# Nanobody design against an ASCH domain-containing protein from Segatella

Target sequence: MITVEDIQIKVYQLLKEKLKAVKLTGSVGYTRHDFTKEDVIILSKGSEGSSDLCAGSIVVNIHVPDIKRKKKDGSILYDINFPRLMEIRTATIEALNSYYNAEEGYNWVISHLDPATKEQDKDEHFFPVYLEIYIRHNK

Starting nanobody, numbered sequentially along its chain like the target: EVQLVESGGGLVQAGGSLRLSCVASGIITDSTALAWYRQPPGNERDWVATIYLRVGYYADSVKGRFTVSRDNAKNTLYLQMNSLEPEDTATYYCWDFLRKIWGQGTLVTVSS

In silico complex, binder last:
């Protein structure tokens, strides 16, 4: 019986392969260790269903450090790197769009778009990409 | 092909206000990420502000002074610039992240 956690591994594999051309300064993974790097982080929330069809979710968070700029007066500016966030997010959406696995009985869709969010205690912003997971359980 | 046309630039005294417009020839929606950039004389083009899904994002140098907005019915992006400083002198361009197109720019000059 396949779980959302098993499907998370497939999401990881797709992103690892498909995001090579983007050349992240960090990595595709499940946890972060260096918050100065670009990371694509996969989180799962598990299944909510209890019937032949289960729903669960996976969130893919795209983290990009802010641009540090020094002003003439010596003060430091921290600007969202919106072009880089959009580049990585576009590649992520293309990699994950409308996946179906008939043999293992699951699919996902990208469920909605949210704006980029500032991390309060880090000099970075992130984009979430939400996957709605559907699993068919045979009797 | 979609085109972007900026207008509203001009000469203004420091401390003054100016409102820029960027009219798109095609349809824009809340999902159309649109931005303002500026190129000061003799310098590179710098990001100023972006609007996406009704959220405005701003360079630190303009936060609290500039407001980005849009009117989707008019296919128009706006930049309200308040408390202008001589350092804001630049040619201002609009940019569409999806279509990867620039406008031709509008010149803003802030005198001291």
């Amino acid at each position: 019986m396949i779980t959302v956690e098993d499907i998370q591994i497939k999401v990881y594999q797709l992103l690892k392969e498909k995001l090579k051309a983007v050349k992240l300064t960090g990595s595709v993974g499940y946890t972060r260790h260096d918050f100065t790097k670009e990371d694509v982080i996969i989180l799962s929330k598990g299944s909510e269903g209890s019937s032949d069809l289960c729903a669960g979710s996976i969130v893919v968070n795209i983290h990009v450090p802010d641009i540090k700029r020094k002003k003439k007066d010596g003060s430091i500016l921290y600007d969202i790197n919106f072009p880089r966030l959009m580049e990585i997010r576009t590649a992520t959406i293309e990699a994950l769009n409308s996946y179906y696995n008939a043999e293992e009985g699951y699919n996902w869709v990208i469920s909605h778009l949210d704006p980029a969010t500032k991390e309060q205690d880090k000099d970075e912003h992130f984009f979430p990409v939400y996957l709605e997971i559907y699993i068919r359980h045979n009797k | 092909e979609v085109q972007l046309v900026e207008s509203g630039g001009g000469l203004v005294q420091a401390g003054g206000s100016l409102r820029l417009s960027c009219v798109a020839s095609g349809i824009i929606t809340d999902s159309t990420a649109l931005a303002w950039y500026r190129q000061p004389p003799g310098n590179e083009r710098d990001w100023v502000a972006t609007i996406y899904l009704r959220v405005g994002y701003y360079a630190d140098s303009v936060k609290g002074r500039f407001t980005v907005s849009r009117d989707n019915a008019k296919n128009t992006l706006y930049l309200q610039m308040n408390s202008l400083e001589p350092e804001d002198t630049a040619t201002y361009y609009c940019w569409d992240f999806l279509r990867k197109i620039w406008g031709q720019g509008t010149l803003v000059t802030v005198s001291s």

Nothing here comes from an assay: all structures and all effects on binding are a model's predictions.

## 1. S31→M + Y57→M

Does the S31→M + Y57→M variant retain less predicted affinity than the starting design? Yes, far less.

The binder's Y57, in CDR2, rests against target I80, F82 and A116 and hydrogen-bonds to the A116 backbone, while S31, in CDR1, makes no lasting contact. The model cannot place the variant reliably. Methionine has neither a ring nor a hydroxyl, so losing the tyrosine is the likelier cause, though the changes are not tested separately.

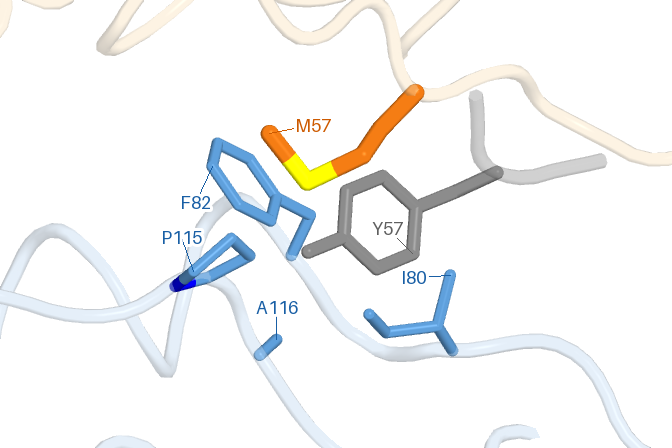
Y57→M with target I80, F82, P115 and A116, showing the old side chain in gray, the new one in orange and the target's residues in blue. In every panel, a dashed line is a polar contact in that particular model; the text counts only contacts that most of the models share.

## 2. Y58→F + A59→V

What happens to predicted affinity when Y58→F + A59→V is introduced into the binder? It rises, and this variant becomes the current lead.

Both positions lie in CDR2. Residue 58 does not engage the target with either ring. A59 grazes target D79, and the larger valine also brushes target R69. A little extra surface contact may help, but such light touches hardly explain the gain, and neither change can take sole credit.

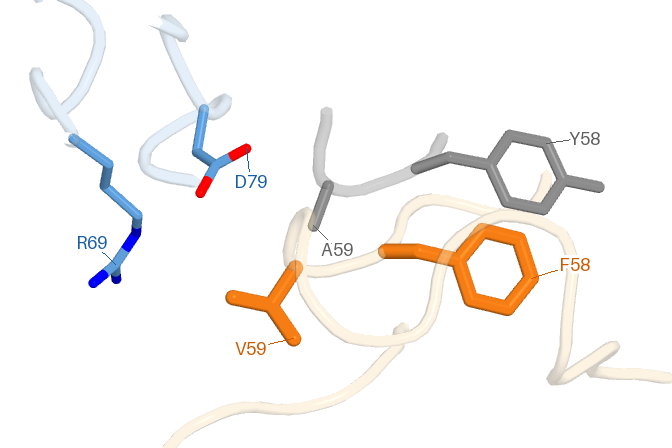
A59→V and Y58→F with target R69 and D79.

## 3. S31→W + V59→S

Does the S31→W + V59→S variant hold on to the target more tightly? Seemingly not; its predicted grip loosens sharply.

In the current lead, binder S31 just reaches target L113, and tryptophan settles against that leucine. S59 trades valine's light contacts with target R69 and D79 for a hydrogen bond to D79. These look like gains, so the contacts do not explain the loss. An exposed hydrogen bond may simply add little, since water can supply the same interaction.

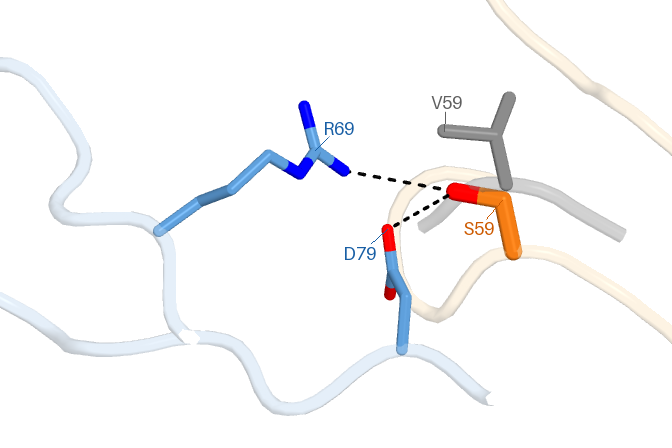
V59→S with target R69 and D79.

## 4. T50→N + L53→T

Does the T50→N + L53→T variant retain less predicted affinity than the current lead? Yes, much less.

In CDR2, binder T50 lies against target F82, and L53 covers the target loop at L113, D114 and P115. The variant has no dependable modelled arrangement. Both replacements are more polar, which probably suits these largely nonpolar surfaces poorly.

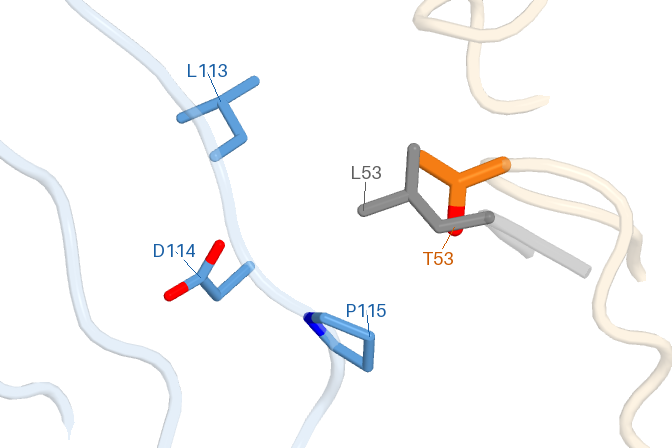
L53→T with target L113, D114 and P115.

## 5. Y57→L + F97→L

What happens to predicted affinity when Y57→L + F97→L is introduced? It falls steeply.

The binder's F97, in CDR3, sits against F82, P83 and M86 on a target helix, and Y57 also meets target F82. With leucine at both positions, the model finds no convincing fit. Leucine is hydrophobic, but it probably cannot reproduce the broad faces of these rings, and it cannot make Y57's hydrogen bond.

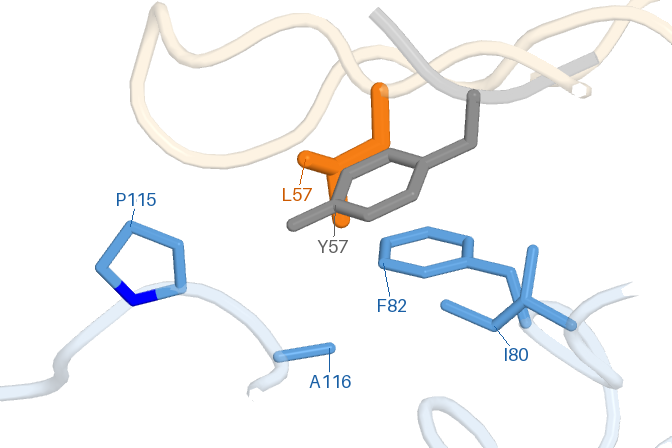
Y57→L with target I80, F82, P115 and A116.

## 6. L53→F + F97→K

Does the L53→F + F97→K variant hold on more tightly? Seemingly not; its modelled grip is far looser.

How this variant would sit on the target is uncertain. Lysine brings a charge to the position facing target F82, P83 and M86, where shedding its water would be costly. Phenylalanine might also crowd the target loop that binder L53 covers, but its own effect is unknown.

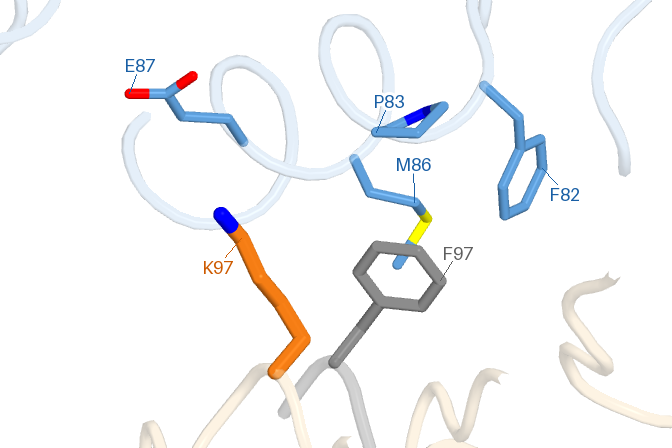
F97→K with target F82, P83, M86 and E87.

## 7. L53→I + V59→Y

Does the L53→I + V59→Y variant retain less predicted affinity than the current lead? Yes, it retains less.

Binder I53 keeps target L113 and D114 but loses P115. Y59 presses against target R69 and D79 and hydrogen-bonds to R69, while the binder's framework residue D60 gains a salt bridge to that arginine. One reading is that these polar additions do not repay the lost proline contact, as isoleucine branches closer to the backbone than leucine. The bulky tyrosine could also carry a cost of its own.

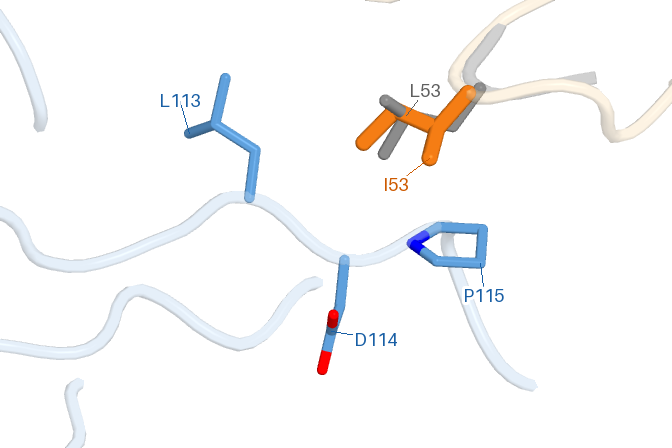
L53→I with target L113, D114 and P115.

## 8. S31→L + F97→I

What happens to predicted affinity when S31→L + F97→I is introduced? It drops a long way.

The model cannot settle on a placement. Binder S31 only skims target L113, so F97 has more contact to lose. Isoleucine preserves its greasy character but not its flat shape, which suggests that hydrophobicity alone is insufficient against target F82, P83 and M86. A contribution from L31 remains possible.

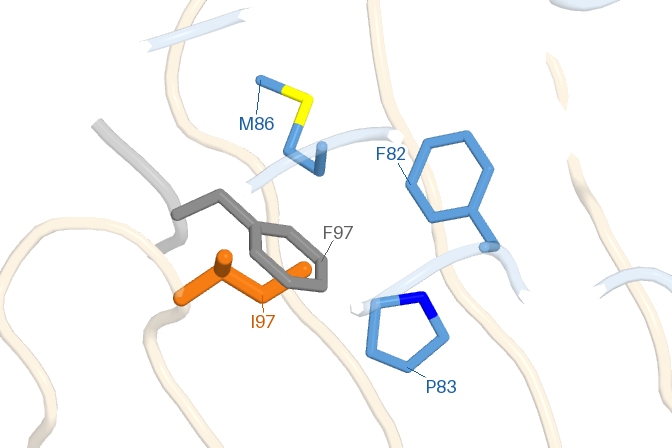
F97→I with target F82, P83 and M86.

## 9. Y52→W + F97→H

Does the Y52→W + F97→H variant hold on more tightly? Seemingly not; its computed grip weakens greatly.

The binder's Y52, in CDR2, nestles among target F82, R89, P115 and F127 and hydrogen-bonds to R89. Tryptophan adds target L113 and D114 but gives up F82 and the hydrogen bond. H97 keeps phenylalanine's neighbors, though with a smaller, more polar ring. Both positions remain aromatic, so the particular chemistry of one or both rings seems to matter.

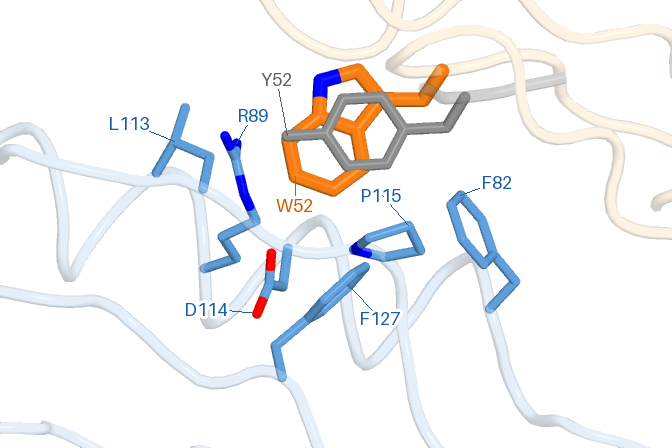
Y52→W with target F82, R89, L113, D114, P115 and F127.

## 10. Y57→I + F97→W

Does the Y57→I + F97→W variant retain less predicted affinity than the current lead? Yes, by a wide margin.

No trustworthy complex emerges. Isoleucine cannot supply binder Y57's hydrogen bond to the target A116 backbone, and tryptophan may be too large for F97's place against the target helix. Because position 57 changes too, this variant cannot show whether W97 alone is tolerated.

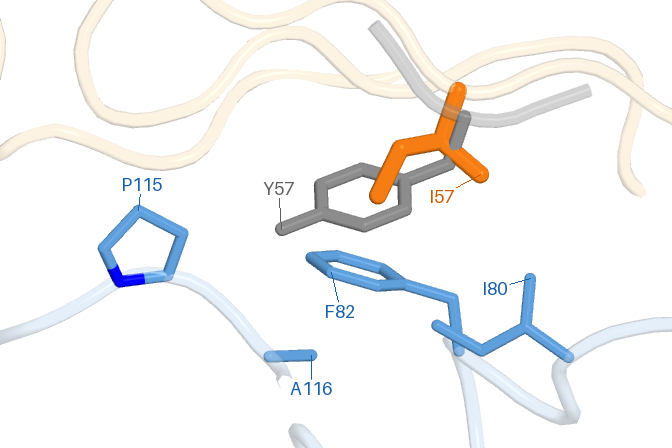
Y57→I with target I80, F82, P115 and A116.

## 11. T50→H + Y52→P

What happens to predicted affinity when T50→H + Y52→P is introduced? It falls heavily.

The binder's position on the target becomes unclear. Proline removes Y52's ring and its hydrogen bond to target R89, and may distort the CDR2 backbone. Histidine asks for more room than T50 takes beside target F82. Either could disrupt the fit.

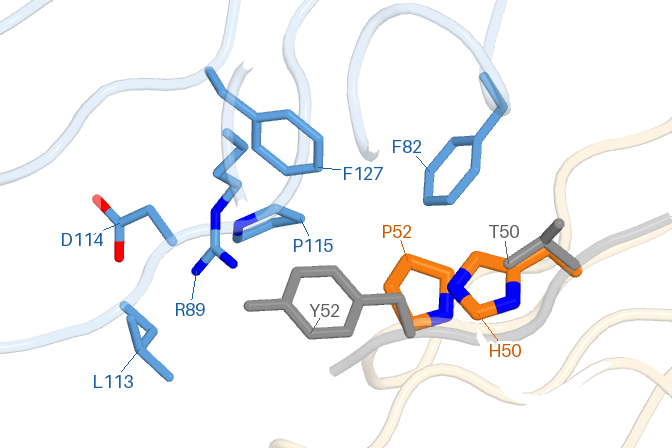
Y52→P and T50→H, with the variant laid onto the earlier design's pose, beside target F82, R89, L113, D114, P115 and F127.

## 12. Y52→S + L53→E

Does the Y52→S + L53→E variant hold on more tightly? Seemingly not; its predicted grip loosens.

Binder S52 only grazes target F82 and R89, losing P115, F127 and the hydrogen bond. E53 leaves the target loop that leucine covers and forms a salt bridge with R89. That pairing may soften the loss, but it apparently cannot replace the close fit of tyrosine and leucine.

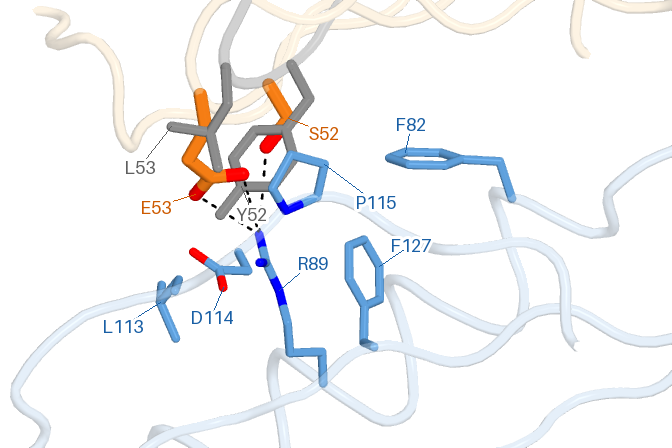
Y52→S and L53→E with target F82, R89, L113, D114, P115 and F127.

## 13. T50→S + F97→L

Does the T50→S + F97→L variant retain less predicted affinity than the current lead? Yes, far less.

Binder S50 still meets target F82, whereas L97 keeps M86 but loses F82 and P83. This points to phenylalanine's ring as the feature that spans the helix surface, although threonine's missing methyl group may count as well.

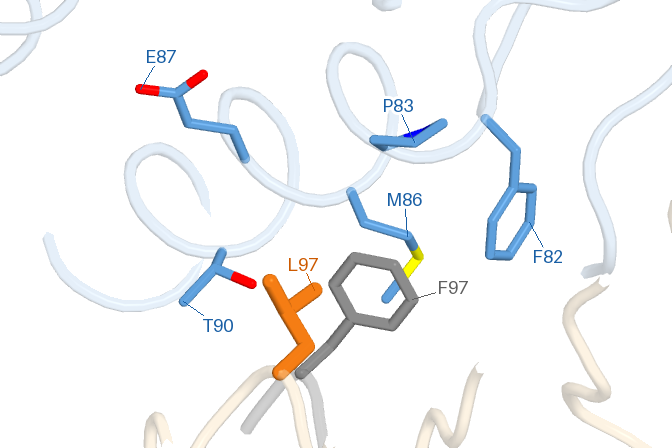
F97→L with target F82, P83, M86, E87 and T90.

## 14. T32→D + L98→N

What happens to predicted affinity when T32→D + L98→N is introduced? It rises, and this variant takes over as the current lead, keeping F58 and V59.

Neither binder position, 32 in CDR1 or 98 in CDR3, touches the target consistently before or after, so contacts do not explain the gain. The more polar side chains might favor useful loop shapes, perhaps positioning the neighboring binder residues A33 and F97, but that is conjecture.

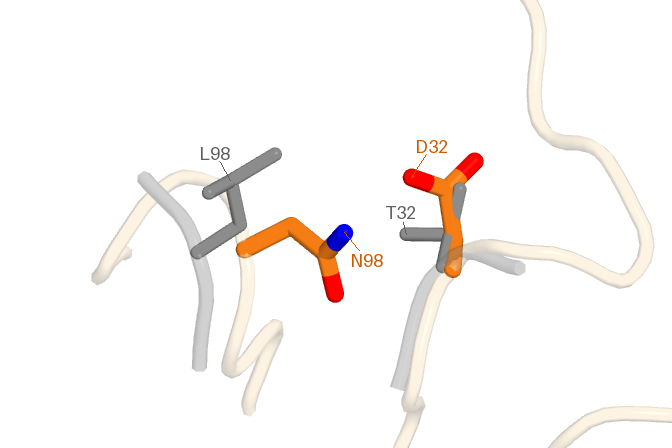
T32→D and L98→N, with no target residue close enough to be drawn.

## 15. Y57→R + F97→L

Does the Y57→R + F97→L variant hold on more tightly? Seemingly not; its predicted grip is much weaker.

The model gives no reliable placement. Arginine can donate hydrogen bonds, but it puts a flexible, charged chain where binder Y57 meets the nonpolar I80 and F82 of the target. With F97's ring also gone, target F82 probably loses much of its cover.

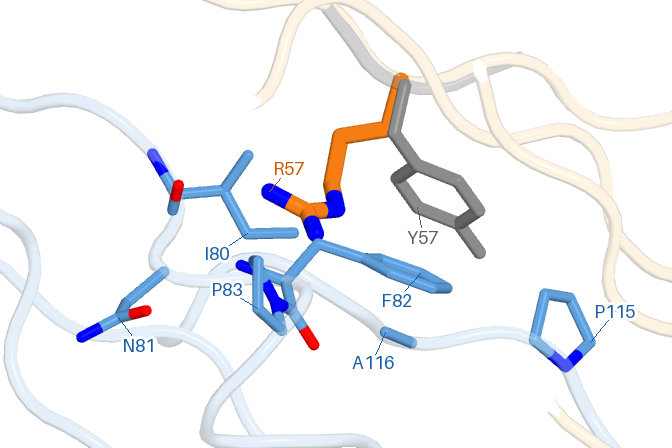
Y57→R, with the variant laid onto the earlier design's pose, beside target I80, N81, F82, P83, P115 and A116.

## What this target wants from a binder

The best design is variant 14, which carries T32→D + Y58→F + A59→V + L98→N. It is predicted to bind far better than the starting design, and its interface is modelled with confidence.

Final sequence: EVQLVESGGGLVQAGGSLRLSCVASGIITDSDALAWYRQPPGNERDWVATIYLRVGYFVDSVKGRFTVSRDNAKNTLYLQMNSLEPEDTATYYCWDFNRKIWGQGTLVTVSS

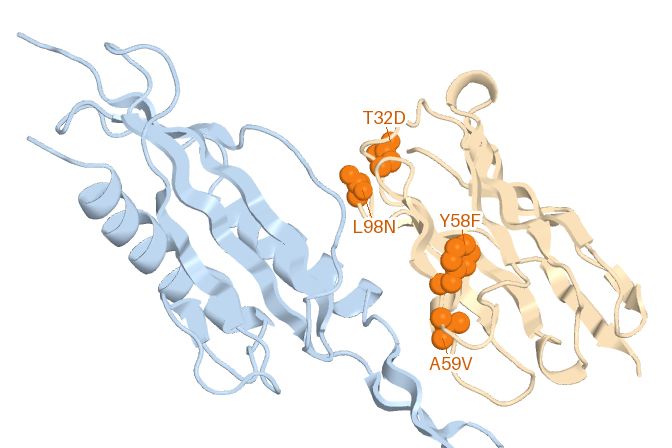
The whole final complex, with the target in pale blue, the binder in pale orange and side chains that differ from the start as orange spheres.

The predictions favor a close nonpolar fit around target F82 and the nearby loop at P115. On the binder, that means phenylalanine at 97 against the target helix, and tyrosines at 52 and 57, whose rings provide surface while they hydrogen-bond to target R89 and the A116 backbone. It also means compact threonine at 50 beside target F82, and leucine at 53 reaching target P115.

Binder A33, W47, V55 and D60 complete the interface but are never varied. A33 meets target M86, W47 meets I80, F82 and P83, and V55 meets P115. D60 touches target L77 and makes a backbone hydrogen bond to D79, despite their like charges.

The predictions disfavor replacing the rings at binder positions 52, 57 and 97, putting charge against the nonpolar patch, or trading close fit for new polar bonds. Every variant with a bulkier residue at 31 also fares badly. Since all changes come in pairs, these preferences for single positions are inferences. The predicted gains come from leaving the central contacts intact and changing the binder's margins, with D32, F58, V59 and N98.